Mutational analysis of a nanobody designed against a VapC family toxin

The target was a bacterial type II toxin-antitoxin system VapC family toxin, possibly one domain of it: MIYLLDTDTCVYWLRGHESVRQQINAIEPGNLAISIISVAELHYGADCSNRPEHNHEVVDDFVNGLTVLALKQPVARQFGEIKAKLRREGKL

Starting nanobody (both chains numbered sequentially): QVQLQESGGGLVQPGGSLRLSCAASGSDGTIPRMGWYRQPPGKQREWVATIIDDWRTKYADSVKGRFAISRDNAKNTVYLQMNDLKPEDTAVYYCNAALLDEESWGQGTQVTVSS

Computed backbone of the complex, before any changes:
Amino acid sequence: MIYLLDTDTCVYWLRGHESVRQQINAIEPGNLAISIISVAELHYGADCSNRPEHNHEVVDDFVNGLTVLALKQPVARQFGEIKAKLRREGKL
Amino acid sequence: QVQLQESGGGLVQPGGSLRLSCAASGSDGTIPRMGWYRQPPGKQREWVATIIDDWRTKYADSVKGRFAISRDNAKNTVYLQMNDLKPEDTAVYYCNAALLDEESWGQGTQVTVSS
């Protein structure tokens, strides 16, 4: 089962929040995914921060271990289907 | 604020082994990105190894195959197993924890590789 991480969840994880870590550690790393849009949002947050170079590196190391969903047409359709499914199940 | 305390340094002969420990405190949970750096005498601090989550590790080329980074989340502790030590591994070894907007360093532990 693919788990789609949103930006806020990633930020909580990267700030060391225990509850998010427990949820993520229960998932095989190959089953964790992030959209390219969320990757862009994380890097936008790094550029807006007081420590942009540091935060870019933290984000890069984090993203390097995840499946990144690009927004080409077939992937964008799959992204929409997964997100709609999670919303209906109350998992967003 | 995350606080880090290194231990396990010492004097060792070439070819020997040491295991460094870095205990973390002051965090609500596990720190996702931790690592080891070292500063050789008269040189700049250089990266040695990083552990991300419980499973992804990265190493500087100079230590690949000789050093292994690992962690024990129950103890909030990161380890550096150093094998086949060489005189050029002589340095102060620093533990590092990196979170968004936060970076913490330990005080360092001296490793000396000498006959």

All structures and binding outcomes described here were predicted by computation, not measured.

Step 1 introduced L100D and E103D in the binder's CDR3. L100 had nestled among target V11, L14, R15, N55 and V58, with a backbone hydrogen bond to L14, while E103 formed a salt bridge with target R51 and lay against H54. The result was a large predicted loss, and the starting design remained the current lead. The variant could not be placed reliably on the target. Burying a charge in the leucine's largely nonpolar pocket was the likelier cause, although the mutations were not separated.

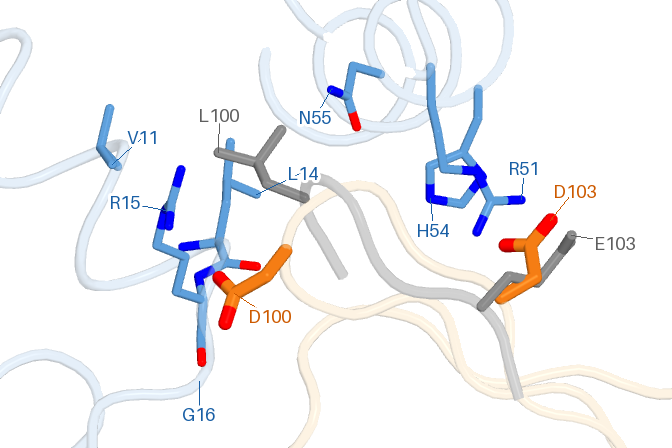
L100D and E103D overlaid on the earlier pose near target V11, L14, R15, R51 and H54, with old side chains gray, new ones orange and target residues blue. Each close-up shows one of several predicted models, with close polar atoms joined by dashes; the description keeps to bonds found in a majority of the models.

Step 2 paired P32Q in CDR1 with R56K in CDR2. The proline had rested on target W13, and the arginine had contacted target N64 and hydrogen-bonded to the backbone of D61. Predicted binding was reduced. Again no dependable binding mode emerged. A polar glutamine may have suited the tryptophan surface poorly, but the lysine could also have contributed.

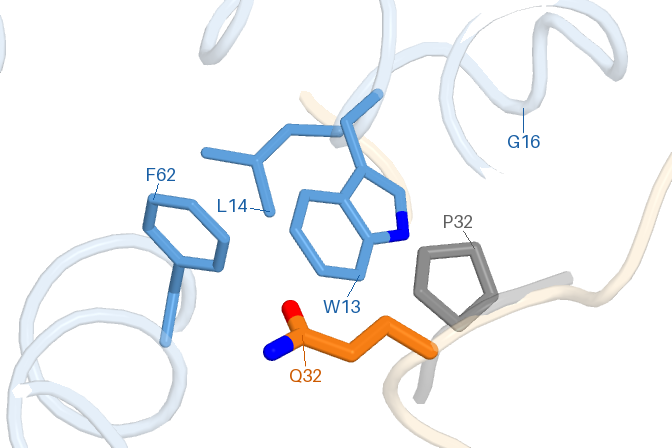
P32Q beside target W13, L14, G16 and F62.

Step 3 combined T30F in CDR1 with D54T in CDR2. T30 had touched and hydrogen-bonded to target R21, whereas D54 only grazed target N25. The pair gave a predicted gain and became the current lead. F30 spread across target W13, G16, H17 and R21 and made a backbone hydrogen bond with G16, while T54 had no consistent contact. The broad aromatic face plausibly supplied the benefit, though it was not tested alone here.

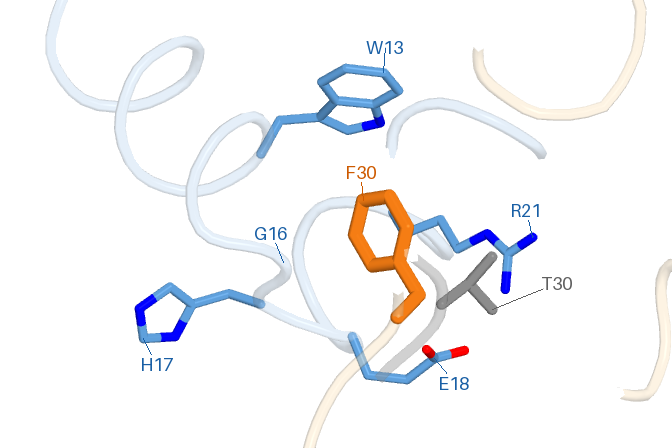
T30F with target W13, G16, H17, E18 and R21.

Step 4 made the mutations F30W, W55R, L100V and E102Y. F30 had covered the target patch from W13 to R21, W55 had lain on target P29, L100 had filled its pocket, and the E102 backbone had bonded to target H54. Predicted binding was greatly reduced. Of the patch, W30 retained only R21, and the shorter V100 no longer reached target V11 or R15. R55 still met P29, but Y102 only brushed H54. Poorer fit at positions 30 and 100 was a reasonable explanation, without either being isolated.

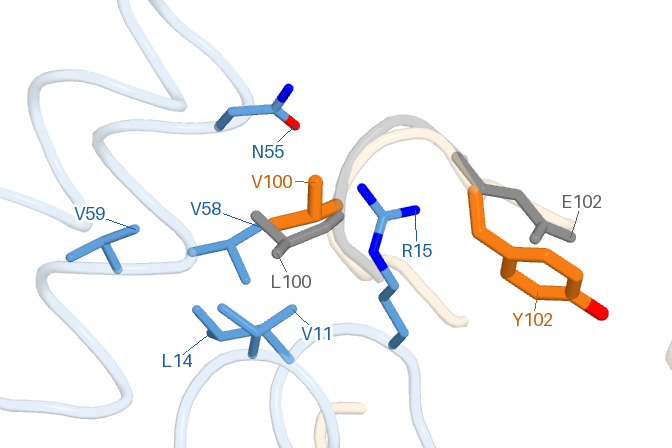
L100V and E102Y, shown with target V11, L14, R15, N55, V58 and V59.

Step 5 tested E103D alone, shortening the binder side chain that engaged target R51 and H54. Predicted binding was essentially unchanged, and the mutation was not retained. The aspartate kept both interactions, suggesting that either acid could serve and that L100D had caused the loss in step 1.

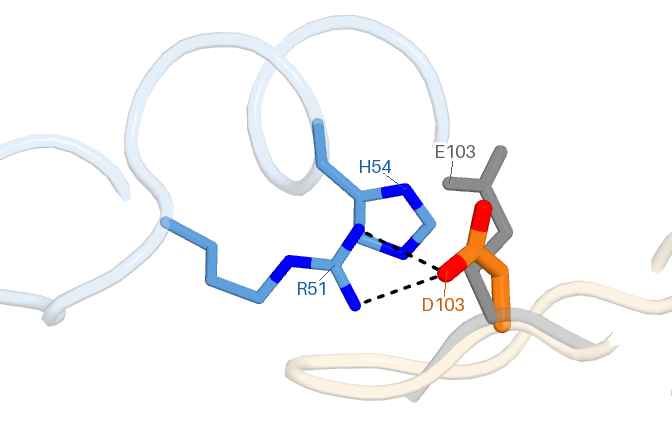
E103D next to target R51 and H54.

Step 6 comprised P32L, I52V, D53A and L99G. In the current lead, P32 touched target W13, L14 and G16, I52 touched target D61, and D53 touched target W13. L99 lay against target R15, with its backbone bonded to H54. The set was predicted to be harmful. L32 shifted to target L14, V58 and F62, V52 kept D61, A53 lost steady contact, and G99 kept only the backbone bond. Binder L100 also lost target V11 and its bond to L14, so the flexible glycine may have loosened CDR3, although reduced coverage of W13 was another candidate.

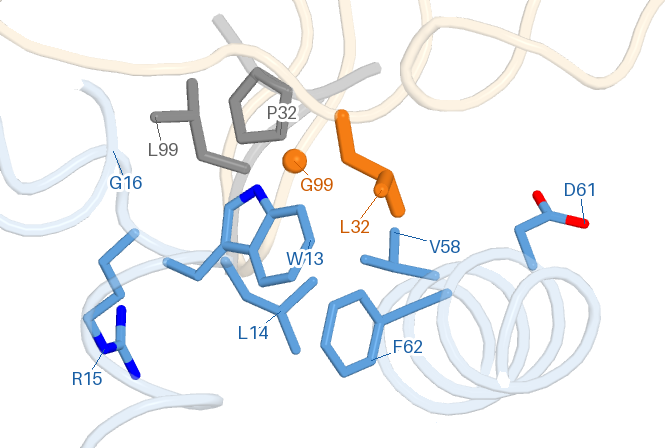
L99G and P32L among target W13, L14, R15, V58, D61 and F62.

In step 7, R33K replaced a CDR1 arginine that formed salt bridges with target E57 and D61. The change was predicted to be harmless but brought no gain, so arginine stayed. Lysine paired with D61 alone, which suggested that a positive charge near that residue was sufficient.

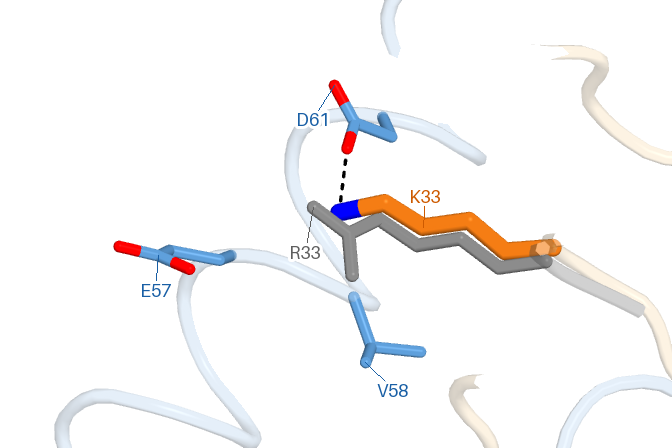
R33K facing target E57, V58 and D61.

Step 8 was F30S, removing the ring that lay over target W13, G16, H17 and R21. A predicted loss followed. The serine residue hydrogen-bonded to target R21 and, through its backbone, to E18, but gave up the other contacts. These polar bonds apparently could not replace the broad packing, supporting phenylalanine as a source of the gain in step 3.

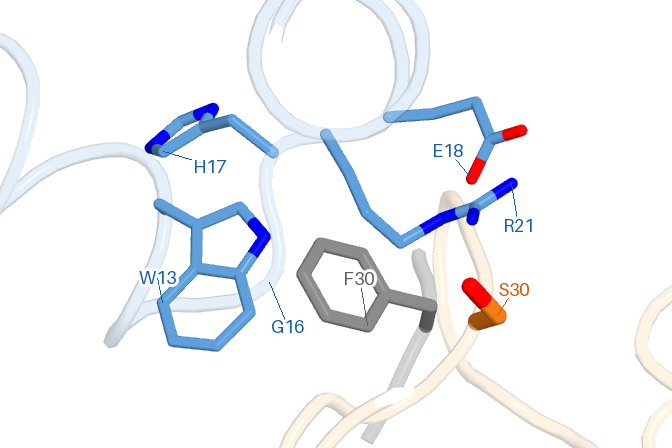
F30S with target W13, G16, H17, E18 and R21.

Step 9 brought together G29H, F30Q, W55L and E102L. G29 had skimmed target G16 and F30 had covered the adjoining patch, while W55 met target P29 and the E102 backbone bonded to target H54. The predicted loss was large. Q30 bonded to G16 and R21 but left W13 and H17, H29 made only marginal contact, and both leucines preserved their predecessors' interactions. Binder L100 also lost target V11, and binder D101 its salt bridge to target R15. Removing the ring probably contributed, with the disturbance of CDR3 perhaps adding to the cost.

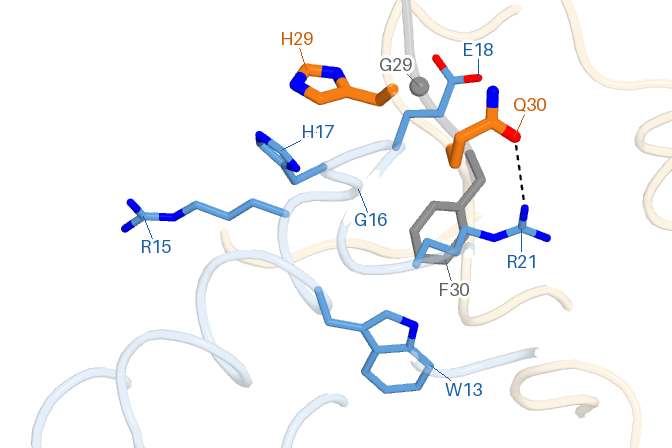
F30Q and G29H near target W13, R15, G16, H17 and R21.

Step 10 introduced L99R, where the binder's leucine had leaned on target R15 and bonded through its backbone to H54. Predicted binding was improved, and this variant became the current lead. Arginine made the same contacts, so they did not explain the gain. Elsewhere, binder R33 reached target V58 and binder D53 hydrogen-bonded to target N25, but both contacts had also accompanied the loss in step 8.

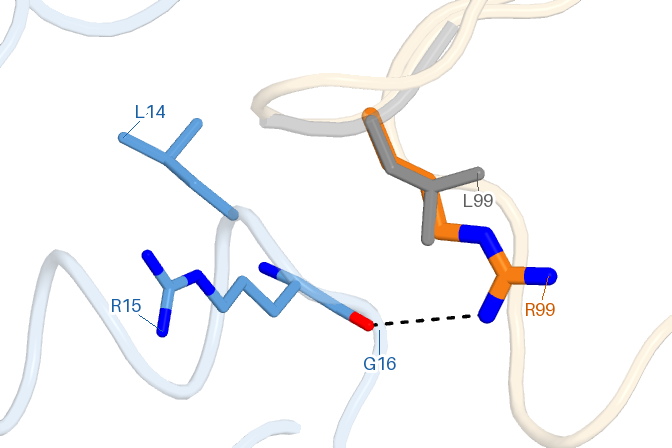
L99R alongside target L14, R15 and G16.

Step 11 revisited E103D in this background, where the glutamate touched target H54 without bridging to R51. There was no appreciable change in predicted binding, and the current lead stood. Aspartate restored the salt bridge and kept H54, implying that this probably exposed ion pair added little.

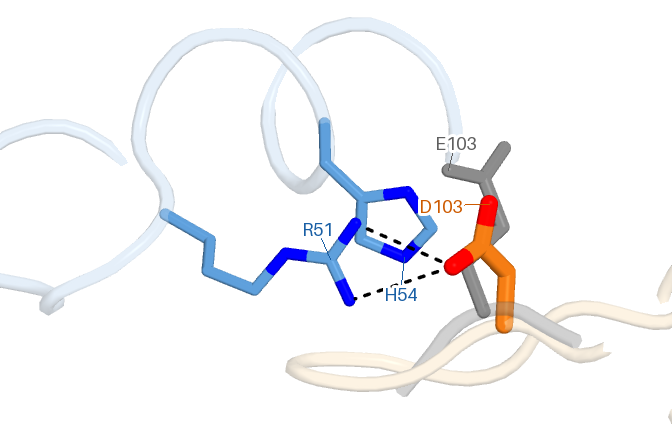
E103D with target R51 and H54.

Step 12 coupled F30S with T54I. F30 by then contacted target W13, G16, H17, E18 and R21, while T54 lay at the very edge of R21. The combination was predicted to be harmful. S30 kept only G16 and R21, and I54 picked up target N25. As in step 8, lost aromatic coverage was the likely cost, and the isoleucine did not make up for it.

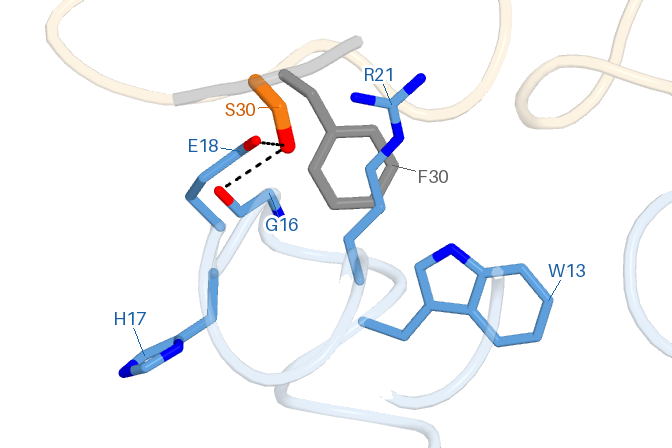
F30S against target W13, G16, H17, E18 and R21.

Step 13 consisted of I31F, P32F, I52S and E103D. I31 had no persistent target contact, P32 touched target W13 and L14, I52 touched target W13 and D61, and E103 touched target H54. This produced a predicted gain, and all four mutations passed into the current lead. F32 extended across target W13, L14, D61 and F62, and D103 bridged to R51, while F31 and S52 made no lasting contact. Binder D53 and T54 gained interactions with target W13. The larger ring at 32 may have filled a hydrophobic gap, possibly using room vacated at 52, but the individual contributions were unresolved.

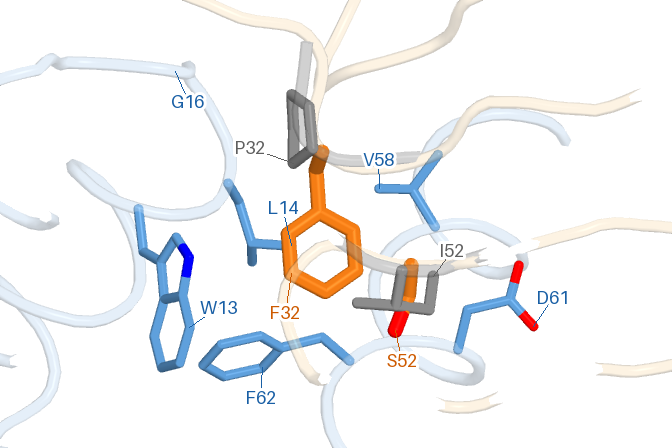
P32F and I52S beside target W13, L14, V58, D61 and F62.

Step 14 applied F30V and D101R. F30 had covered its usual patch, and D101 had formed a salt bridge with target R15, a hydrogen bond to N55 and backbone bonds to R51 and N55. Predicted binding was sharply reduced. V30 lost target W13, H17 and the backbone bond to G16. R101 kept its backbone bonds but placed a positive charge close to R15. Lost packing and charge repulsion probably both contributed.

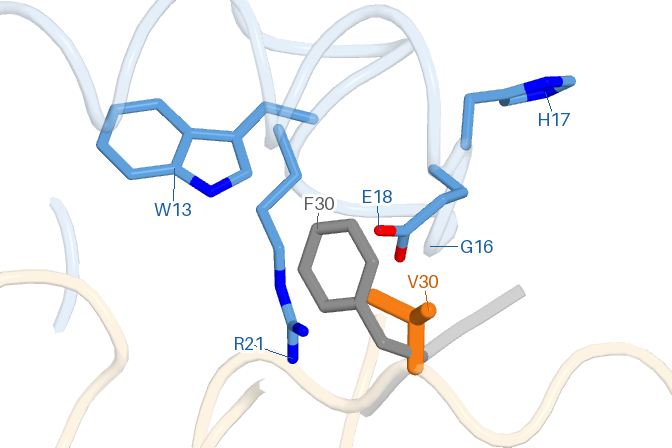
F30V with target W13, G16, H17, E18 and R21.

Step 15 examined R56K alone, at a CDR2 position resting against target N64 and G65. Predicted binding was about the same, and arginine was kept. Lysine made only glancing contact with N64, so this packing seemed dispensable. That pointed to P32Q as the problem in step 2, albeit in a different background.

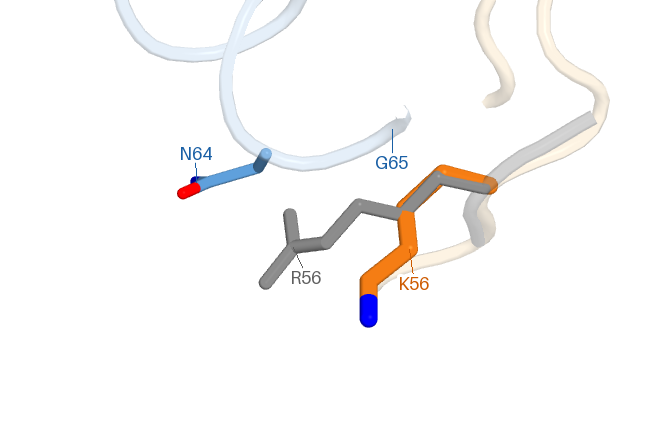
R56K near target N64 and G65.

Step 16 joined D101F with D103E. Binder D101 had paired with target R15 and bonded to N55 and R51, while D103 engaged target R51 and H54. The outcome was a predicted loss. F101 lay against target R15, S49 and N55 and retained the backbone bonds, but could form neither the salt bridge nor the side-chain hydrogen bond. E103 preserved its contacts. Because the two acids had been interchangeable at 103, the missing carboxylate at 101 was the probable cause.

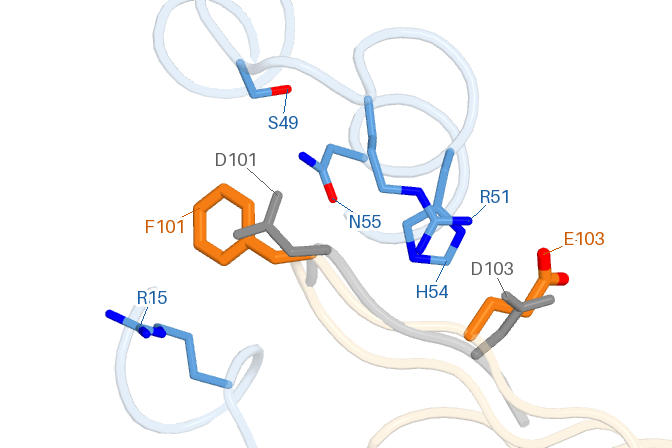
D101F and D103E among target R15, S49, R51, H54 and N55.

In step 17, R56A and L100R replaced binder residues that touched, respectively, target N64 and G65 and the pocket of target L14, R15, N55 and V58. The pair was predicted to be very harmful. No trustworthy complex was obtained. A long, charged arginine probably could not fit the leucine's pocket beside R15, although an effect of R56A was not excluded.

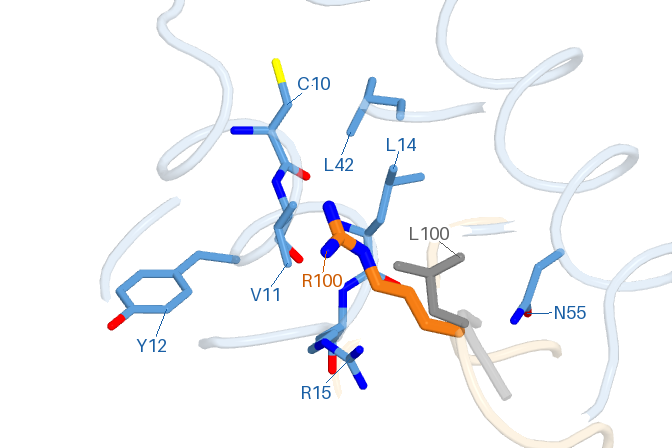
L100R superimposed on the earlier pose, near target V11, L14, R15 and N55.

Step 18 exchanged two CDR1 rings through F30V and F32L. F30 had spanned target W13, G16, H17, E18 and R21, and F32 had met target W13, L14, D61 and F62. A large predicted loss resulted. V30 retained only G16 and R21, while L32 traded D61 for V58, and binder D103 lost its bridge to target R51. Hydrophobicity alone seemed insufficient, with ring size and shape likely mattering at one or both positions.

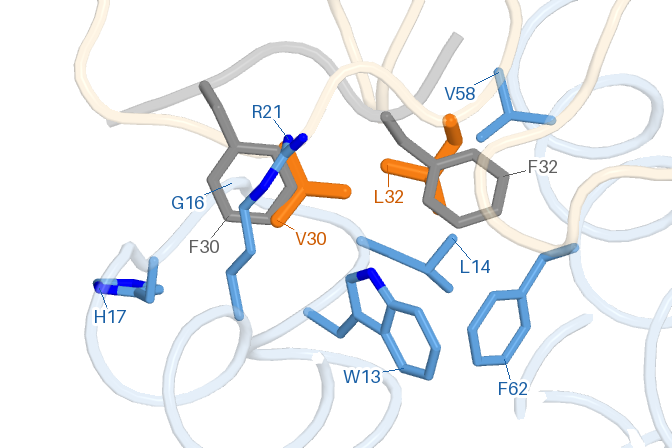
F30V and F32L with target W13, L14, G16, H17, R21, V58 and F62.

Step 19 made the single mutation L100N, at the leucine enclosed by target L14, R15, N55 and V58. Predicted binding was greatly reduced. Asparagine kept the backbone bond to L14 and contact with L14 and N55, but lost R15 and V58, and neighboring binder D101 lost its salt bridge to target R15. Since asparagine is similar in size to leucine, the pocket appeared to require a nonpolar occupant, which may also have held the loop in place.

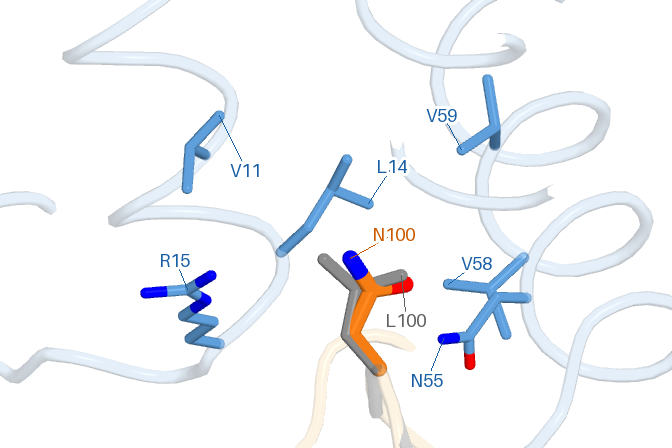
L100N surrounded by target V11, L14, R15, N55, V58 and V59.

The best design overall came from step 13 and carried T30F, I31F, P32F, I52S, D54T, L99R and E103D. Its predicted binding was greatly improved over the start, and its interface was modelled with confidence.

Final sequence: QVQLQESGGGLVQPGGSLRLSCAASGSDGFFFRMGWYRQPPGKQREWVATISDTWRTKYADSVKGRFAISRDNAKNTVYLQMNDLKPEDTAVYYCNAARLDEDSWGQGTQVTVSS

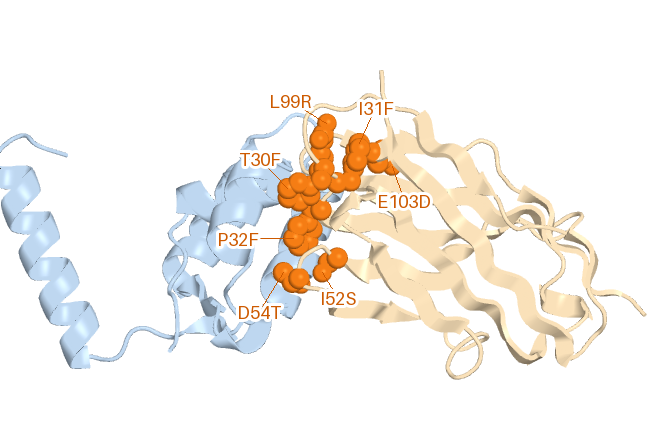
The whole final complex, with the target pale blue, the binder pale orange and side chains that differ from the start as orange spheres.

Overall, the predictions favored a binder with leucine at 100, seated among target L14, R15, N55 and V58, and aspartate at 101, paired with target R15. They favored phenylalanine at binder position 30 across target W13, G16, H17, E18 and R21 and, less certainly, at 32 against target W13, L14 and F62. Arginine was preferred to leucine at binder position 99, for reasons that remained unclear. Arginine or lysine served at binder positions 33, facing target D61, and 56, as did either acid at 103 near target R51. The substitutions to avoid, on these predictions, were polar, charged or shorter side chains at 100, loss of the acid at 101, and small or polar residues at 30, where even tryptophan appeared to fit less well than phenylalanine.